Side-chain swaps in a minibinder against an Oscillospiraceae transcriptional repressor

The target was a transcriptional repressor from Oscillospiraceae, possibly one domain of the full protein. Its site combined helical surfaces rich in basic and aromatic residues with a short loop.

Target sequence: MKTTRYSHQREVILDNVLSRKDHPTAEQIYEDVKKEIPNISLGTVYRNLNFLAGEGKILKVDLEKSVFDSTLEGHNHMLCEKCGRVVDVDVDINTANFFDKLGNIITKADVRFTGICAQCKNL

Starting binder, a helical design of 82 residues: GLSEEALEEVDSFLDDNDLDGLKAFLREQGFSERNVELYGEAFEGMRNSPEVAEAAYDSMKDPDNPVLAQRALDAARAWAAQ

Folding the sequences together gives this model.
Amino acid sequence: MKTTRYSHQREVILDNVLSRKDHPTAEQIYEDVKKEIPNISLGTVYRNLNFLAGEGKILKVDLEKSVFDSTLEGHNHMLCEKCGRVVDVDVDINTANFFDKLGNIITKADVRFTGICAQCKNL
Amino acid sequence: GLSEEALEEVDSFLDDNDLDGLKAFLREQGFSERNVELYGEAFEGMRNSPEVAEAAYDSMKDPDNPVLAQRALDAARAWAAQ
């Protein structure tokens, strides 16, 4: 097995994502990482995020903007129409229950929700 | 196209704001002058925009793909027009 060579920049980026649950954008990660690595560019941050997602160490969630998630196991996300934040949703989606009228067998569903998050609802 | 190690070198040139270094490096890697000029035009966008960075890196990994090159150029110019 060949291991990927670690870099200090990549480890700082990974630690930032793993320390949080707010589903940050690349720009948000960049602003925090820049405090520790002042010369880092947004492009470098973004490439390292894509590399980490490709290795399965974080999850890239592609909505209107890409956000990055420290939680790897299957769960769903919702874009809040009011505040623009991406939040976790606990909705059970089981493809074994899907019936396709066209006769296809569905083995996976990637679902993107839009709605009003708990913070924005009725505040 | 560029290996992961070579892309780490590109990162260093972006971080150091070293456009001339990036262009020289790309020439050493065998990129055409057309591609070197393209990535030079994309340089500021790569440093400041995830969309430009993604398109440019994709093109650098497959530089003979004209669809990817055009996407990188379009992204860089759209960003610069802001």
């Amino acid at each position: 097995m060949k291991t990927t060579r670690y870099s200090h920049q990549r480890e700082v980026i990974l630690d930032n994502v793993l320390s949080r649950k707010d589903h940050p954008t690349a720009e948000q990660i960049y602003e925090d990482v820049k405090k520790e690595i002042p010369n880092i560019s947004l492009g470098t941050v973004y490439r390292n995020l894509n590399f980490l997602a490709g290795e399965g160490k974080i999850l890239k969630v592609d909505l209107e903007k890409s956000v990055f998630d420290s939680t790897l196991e299957g769960h769903n996300h919702m874009l809040c129409e009011k505040c623009g934040r991406v939040v976790d949703v606990d909705v059970d989606i089981n493809t074994a229950n899907f019936f396709d009228k066209l006769g296809n067998i569905i083995t996976k569903a990637d679902v993107r929700f839009t709605g009003i998050c708990a913070q924005c609802k009725n505040l | 196209g560029l290996s992961e190690e070579a892309l780490e070198e590109v990162d260093s040139f972006l971080d150091d704001n070293d456009l001339d270094g990036l262009k020289a490096f790309l020439r050493e890697q065998g990129f055409s002058e057309r591609n070197v000029e393209l990535y030079g035009e994309a340089f500021e966008g790569m440093r400041n925009s995830p969309e430009v960075a993604e398109a440019a890196y994709d093109s650098m990994k497959d530089p003979d793909n004209p669809v990817l090159a055009q996407r990188a150029l379009d992204a860089a110019r759209a960003w610069a027009a802001q």

Every structure and effect on binding described here came from prediction, and none was measured.

At the start, the binder's first helix ran past the target's Asn39 to Ser41 loop, Thr44 and Arg47, while its third and fourth helices faced the target's Leu42, Gly43 and Tyr46. All swaps were made in the binder, and each mutant was compared with the parent, meaning the best design up to that point.

Mutant 1, Asp15Gln + Ser49Met + Glu54Trp, was computed to be strongly unfavorable. The binder's Asp15 had hydrogen bonded to the target's Gln9, Ser41 and Thr44, and its Glu54 to the target's Tyr46, while Ser49 only grazed the target's Leu42. All three replacements were larger and may have fitted poorly, but the model could not place the mutant reliably, so their contacts were unknown.

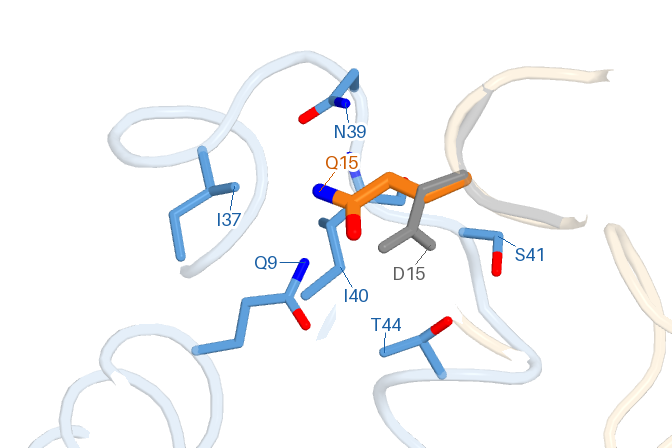
Asp15Gln laid onto the parent's pose near the target's Gln9, Ser41 and Thr44, with the old side chain gray, the new one orange and target residues blue. Throughout, dashed lines are the polar contacts of just the one model drawn; a bond that most other predictions lack is treated as absent in the text.

Mutant 2, Glu4Gln + Asp15Glu + Glu54Asp, came out as unfavorable in the computation. No dependable pose emerged. Glutamine removed the charge behind Glu4's salt bridge to the target's Arg47. The other swaps kept their charge but changed their reach, which could have upset the hydrogen bonds at both positions.

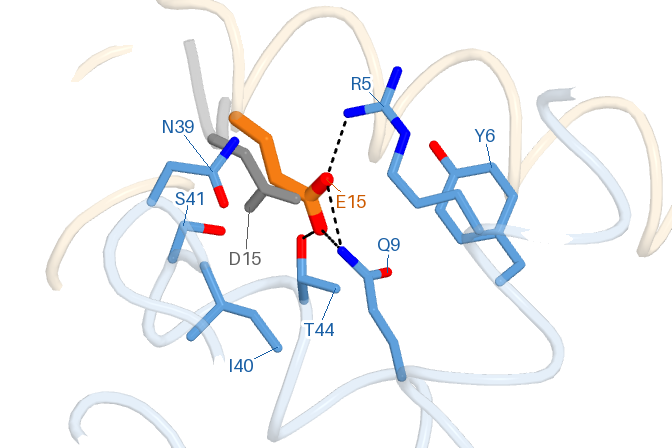
Asp15Glu near the target's Gln9, Asn39, Ser41 and Thr44.

For mutant 3, Leu7Val + Asp15Glu + Met46His, the computed effect was unfavorable. The binder's Leu7 had rested against the target's Arg47, which a shorter valine might not reach. Its Met46 had bonded to the target's Gly43 backbone to backbone, something histidine could also do in principle. With the placement uncertain and Asp15 lengthened as well, no single swap could be blamed.

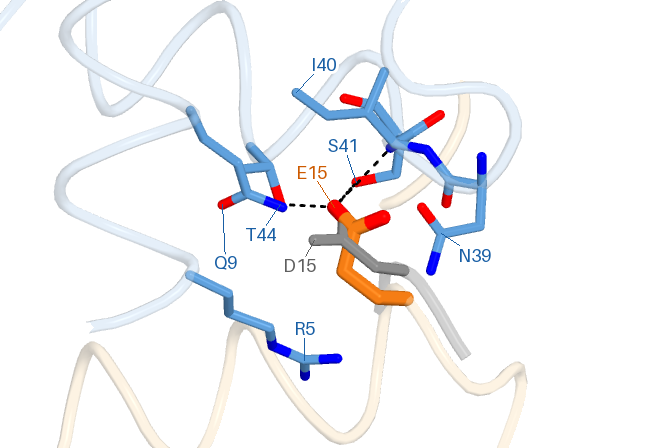
Asp15Glu with the target's Arg5, Gln9, Ser41 and Thr44.

Mutant 4 combined Asp15Glu + Asp16Gly + Ala53Arg and was computed to be very unfavorable. Besides the change at Asp15, glycine removed the side chain of Asp16, a hydrogen-bond partner of the target's Asn39, and a long cation replaced an alanine lying just beside the target's Gly43. Crowding was plausible, though there was no trustworthy pose to show it.

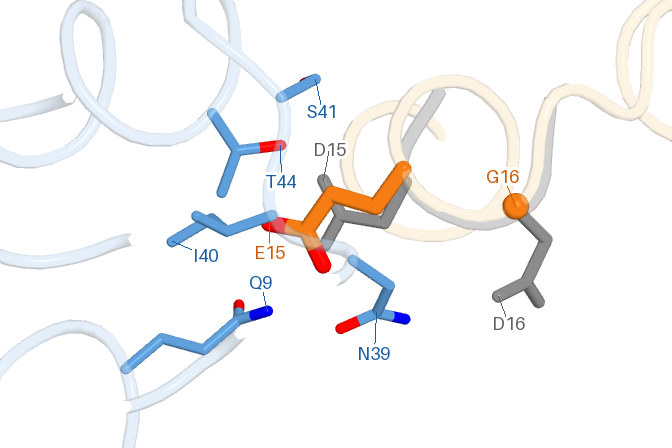
Asp15Glu and Asp16Gly laid onto the parent's pose by the target's Asn39, Ile40, Ser41 and Thr44.

Mutant 5, Glu8Asp, was computed to be neutral. Glu8 had only brushed the target's Arg10 and Arg47, whereas the aspartate formed a salt bridge with that Arg47 and both packed against and hydrogen bonded to the target's Tyr6. Elsewhere, the binder's Glu9 met the target's Lys2 and its Tyr57 met Gly43, while its Asp15 stopped packing on Asn39. The added contacts brought no clear gain, and the parent stayed.

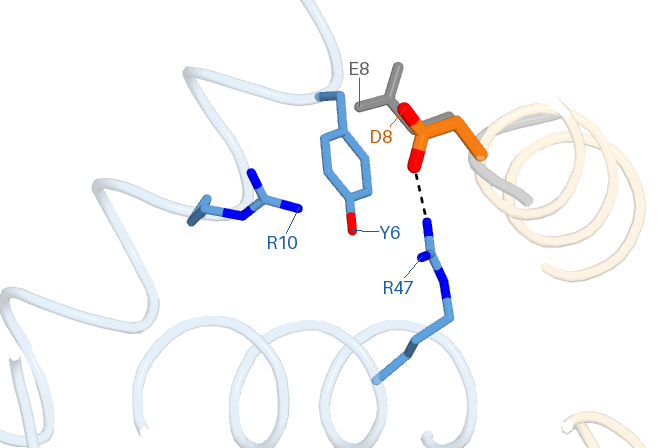
Glu8Asp among the target's Tyr6, Arg10 and Arg47.

Mutant 6, Asp11Glu + Arg47Leu + Glu54Pro, gave a strongly unfavorable prediction. The binder's Asp11 had engaged the target's Thr44 and Arg47, and the binder's own Arg47 had lain against the target's Ser41 with a backbone bond to Leu42. Proline could not replace Glu54's hydrogen bond and probably distorted the fourth helix. The complex was too uncertain to separate these effects.

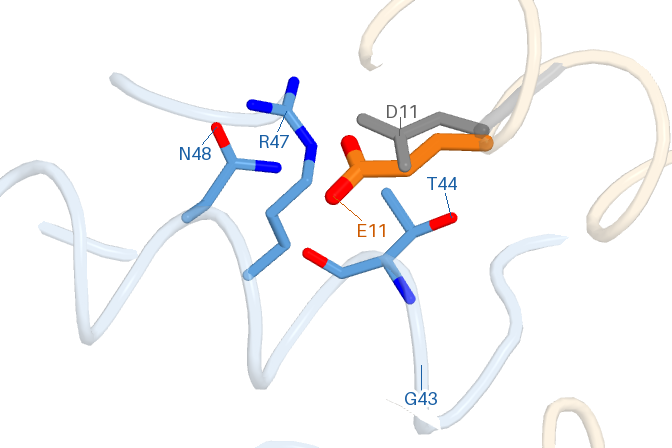
Asp11Glu laid onto the parent's pose near the target's Thr44, Arg47 and Asn48.

The computation rated mutant 7, Glu4Tyr + Asp11Phe + Pro50Tyr, as unfavorable. Aromatic rings replaced both acids that had formed salt bridges with the target's Arg47, along with a compact proline set against the target's Glu27, Leu42 and Tyr46. Lost charge pairing or added bulk could explain it, but no convincing binding mode was found.

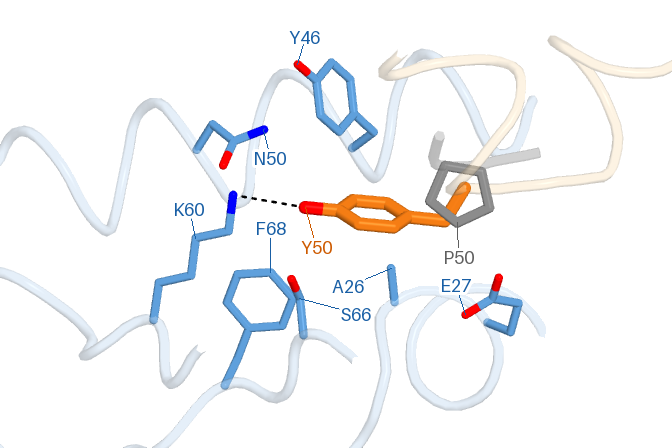
Pro50Tyr near the target's Ala26, Glu27 and Tyr46.

Mutant 8, Ala53Leu, was computed to be strongly unfavorable. The alanine had made only slight contact with the target's Gly43, yet enlarging it was enough to leave the model without a reliable complex. Glycine lets a partner helix approach closely, so there was probably no room for leucine, or for the arginine of mutant 4. A residue with little contact can still matter by being small.

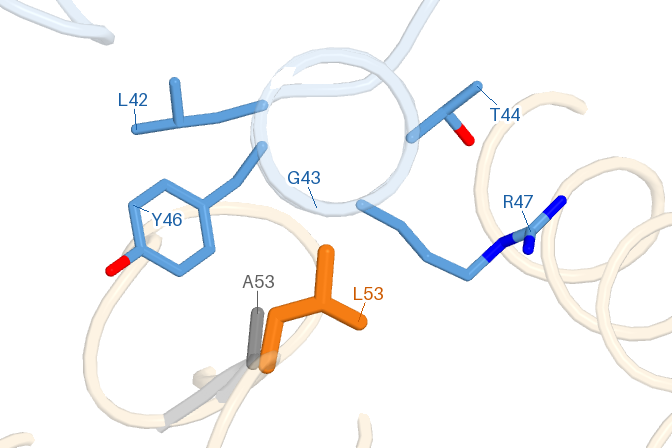
Ala53Leu laid onto the parent's pose beside the target's Leu42, Gly43 and Tyr46.

Mutant 9, Asp11Leu, had a markedly unfavorable computed effect. Asp11 had packed against the target's Thr44 and Arg47, with a hydrogen bond involving backbone to the first and a salt bridge to the second. Leucine has a similar branched shape but no charge, and the mutant could not be positioned with confidence. This suggested that the carboxylate mattered beyond filling space.

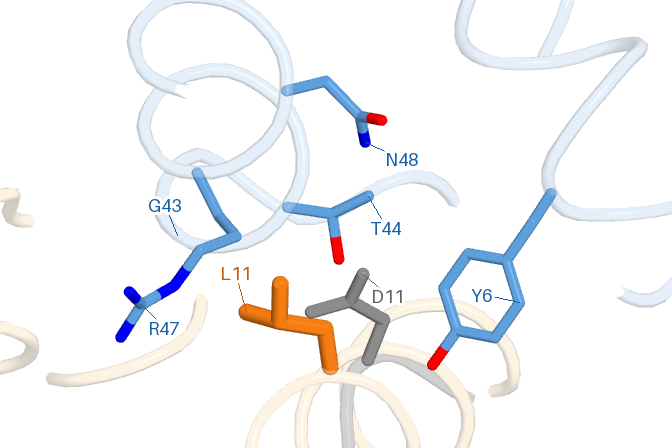
Asp11Leu near the target's Gly43, Thr44 and Arg47.

Mutant 10, Pro50Val, was computed to be favorable. Valine kept the proline's packing on the target's Leu42 and Tyr46 and gave up the contact with Glu27. The binder's Tyr57 now packed on the target's Gly43 and hydrogen bonded to its backbone, although Asp15 lost its packing on the target's Asn39. A compact hydrophobic side chain on a less constrained backbone may have seated the fourth helix better. This mutant became the parent.

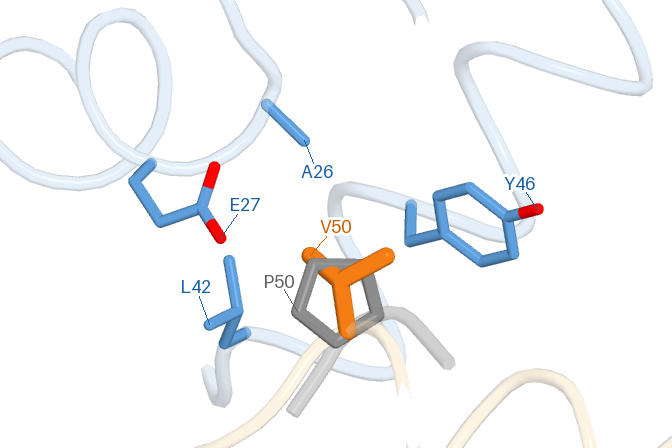
Pro50Val with the target's Glu27, Leu42 and Tyr46.

For mutant 11, Glu5Phe + Asp15Val + Tyr57Leu, the prediction was strongly unfavorable. Glu5 had no lasting contact with the target. Valine, however, could not supply Asp15's side-chain hydrogen bonds, and leucine lacked the ring and hydroxyl that Tyr57 had presented to the target's Gly43 and Arg47. These were likely costs, though the pose remained unresolved.

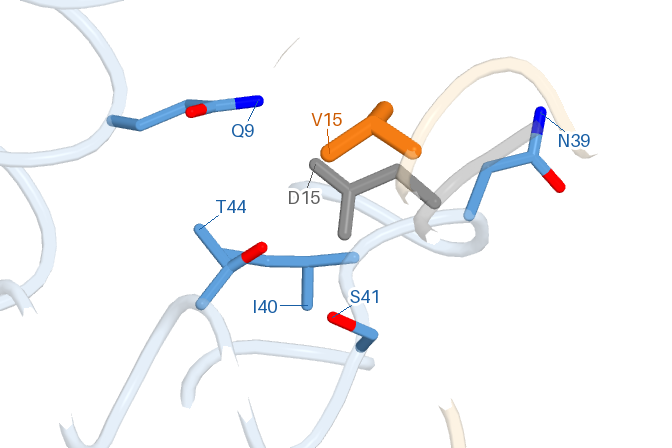
Asp15Val by the target's Gln9, Ile40, Ser41 and Thr44.

Mutant 12, Leu7Phe + Asp15Tyr + Glu54Ile, was computed to be highly unfavorable. It put rings where Leu7 had met the target's Arg47 and where Asp15 had met the loop, and removed the carboxylate bonded to the target's Tyr46. No credible complex remained to show which change mattered most.

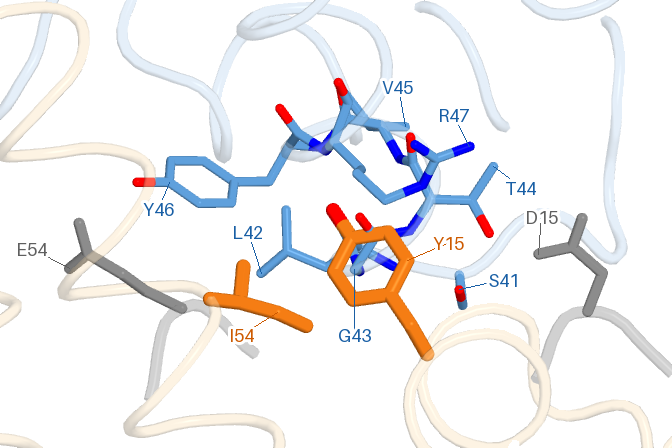
Asp15Tyr and Glu54Ile laid onto the parent's pose near the target's Ser41, Thr44 and Tyr46.

Mutant 13, Asp15Trp, came out as strongly unfavorable in the model. The indole packed against the target's Arg5, Gln9, Ile37, Asn39 and Ile40, but all of the aspartate's hydrogen bonds disappeared, as did the one from the binder's Tyr57 to the target's Gly43. Broad packing apparently could not replace a short acid held by the target's Ser41 and Thr44.

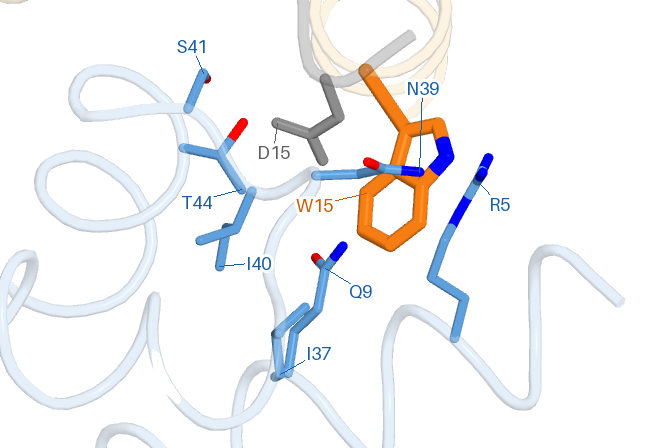
Asp15Trp among the target's Arg5, Gln9, Ile37, Asn39 and Ile40.

The computed effect of mutant 14, Val10Ile + Glu41Phe + Asn48Glu, was about neutral. Binder positions 10 and 41 had no persistent target contact before or after, and position 48 still only skimmed the target's Leu42. The binder's Glu4 gained a salt bridge to the target's Arg10 and packing on Phe51, while its Tyr57 lost contact with Gly43. These shifts may have cancelled, and the parent was kept.

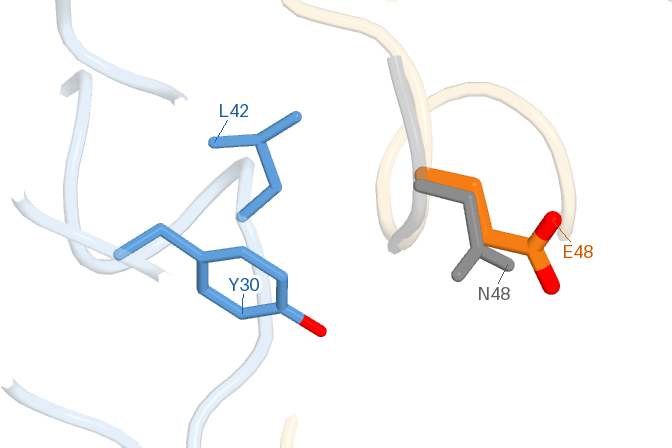
Asn48Glu near the target's Tyr30 and Leu42.

Mutant 15, Glu54Trp, was computed to be unfavorable. Tryptophan still packed on the target's Tyr46 but lost the glutamate's hydrogen bond to it, and the binder's Tyr57 lost its bond to the target's Gly43 backbone. The target tyrosine seemed better served by a hydrogen-bond acceptor than by another ring.

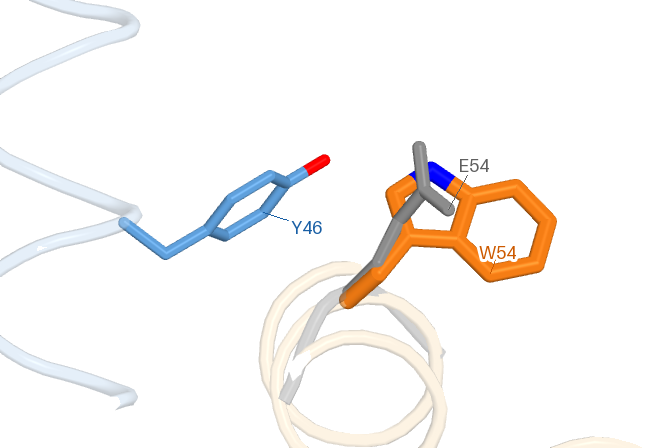
Glu54Trp beside the target's Tyr46.

Mutant 16, Glu4Pro + Glu8Asp + Phe31Ile, gave a favorable computed result. Proline gave up Glu4's salt bridge to the target's Arg47. At position 8, where glutamate had paired with the target's Arg10, aspartate bridged both Arg10 and Arg47, packed on Tyr6 and formed a hydrogen bond to it involving backbone. Position 31 stayed clear of the target. Asp8 may have taken over Glu4's role, but it had been neutral alone in an earlier parent, so the gain belonged to the set. All three swaps were carried forward.

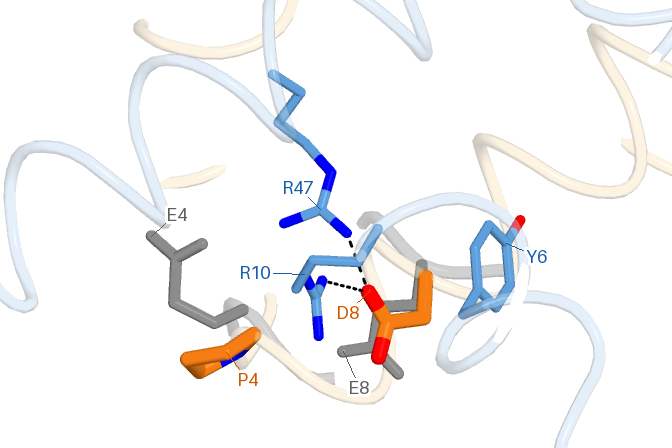
Glu8Asp and Glu4Pro with the target's Tyr6, Arg10 and Arg47.

Mutant 17, Ser12Gly + Glu44Arg + Glu51Pro, was computed to be favorable. Glycine, like serine, lay only at the edge of the target's Arg5 and Tyr6, and binder positions 44 and 51 made no regular target contact in either form. The binder's Glu9 gained packing on the target's Tyr6, while Asp8 lost its hydrogen bond to that residue. The contacts did not readily explain the improvement. This mutant became the parent.

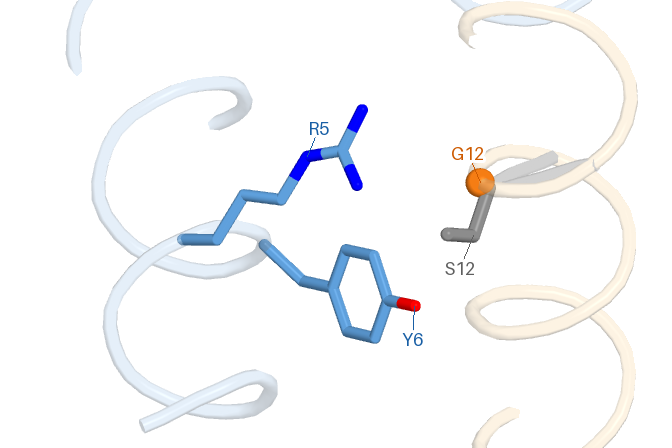
Ser12Gly next to the target's Arg5 and Tyr6.

Mutant 18, Val10Ile + Asp15Asn + Arg47Gln, was predicted to be unfavorable. Ile10 stayed off the interface, and the binder's Gln47 kept the arginine's contacts with the target's Ser41 and Leu42. Asn15 preserved the hydrogen bonds to the target's Ser41 and Thr44 and added one to Gln9, but no longer packed on Thr44. The binder's Asp11 gained a bond to Thr44, while its Asp16 lost a salt bridge to the target's Arg5 and its Tyr57 lost packing on Gly43. A neutral amide may accept hydrogen bonds more weakly than a carboxylate, although this swap was not isolated.

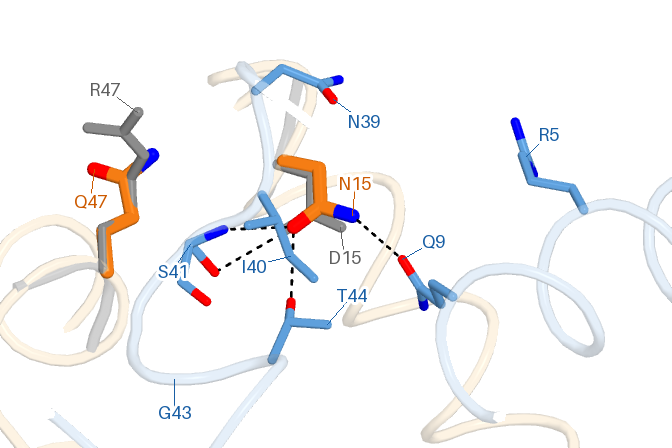
Asp15Asn and Arg47Gln near the target's Gln9, Ser41 and Thr44.

The best design overall was mutant 17, carrying Glu4Pro + Glu8Asp + Ser12Gly + Phe31Ile + Glu44Arg + Pro50Val + Glu51Pro. It was computed to be far more favorable than the start, with a confidently predicted interface.

Final binder: GLSPEALDEVDGFLDDNDLDGLKAFLREQGISERNVELYGEAFRGMRNSVPVAEAAYDSMKDPDNPVLAQRALDAARAWAAQ

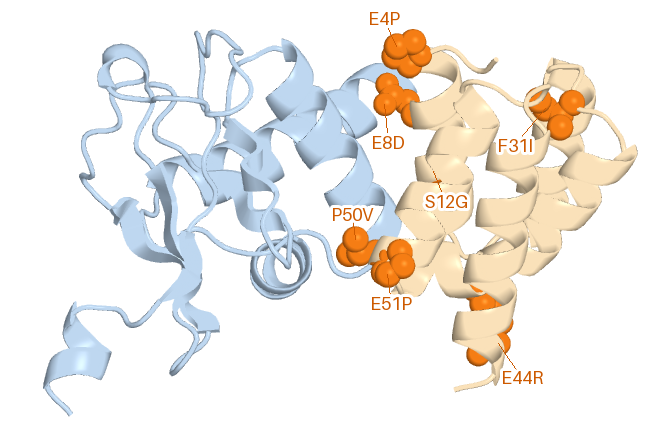
The whole final complex, with the target pale blue, the binder pale orange and side chains that differ from the start as orange spheres.

The predictions favored an acidic first helix against this target's basic and polar face. Binder Asp15 bonded to the target's Ser41 and Thr44, and Asp11 paired with its Arg47. Every mutant that replaced either was computed to be unfavorable, including those with single hydrophobic swaps. Around them, binder Asp8 paired with the target's Arg10 and Arg47, Glu9 with Lys2 and Asp16 with Arg5, while Leu7 packed on Arg47.

Along the target's Leu42, Gly43 and Tyr46, the predictions favored a close fit: backbone hydrogen bonds from binder positions 46 and 47, a compact hydrophobic valine at 50, a small alanine at 53, a hydrogen-bonding glutamate at 54 and, on less direct evidence, tyrosine at 57. The changes to avoid, by these computations, were added bulk at position 53 and trading the acids at 11, 15 or 54 for hydrophobic side chains, even ones that offered a wider packing surface.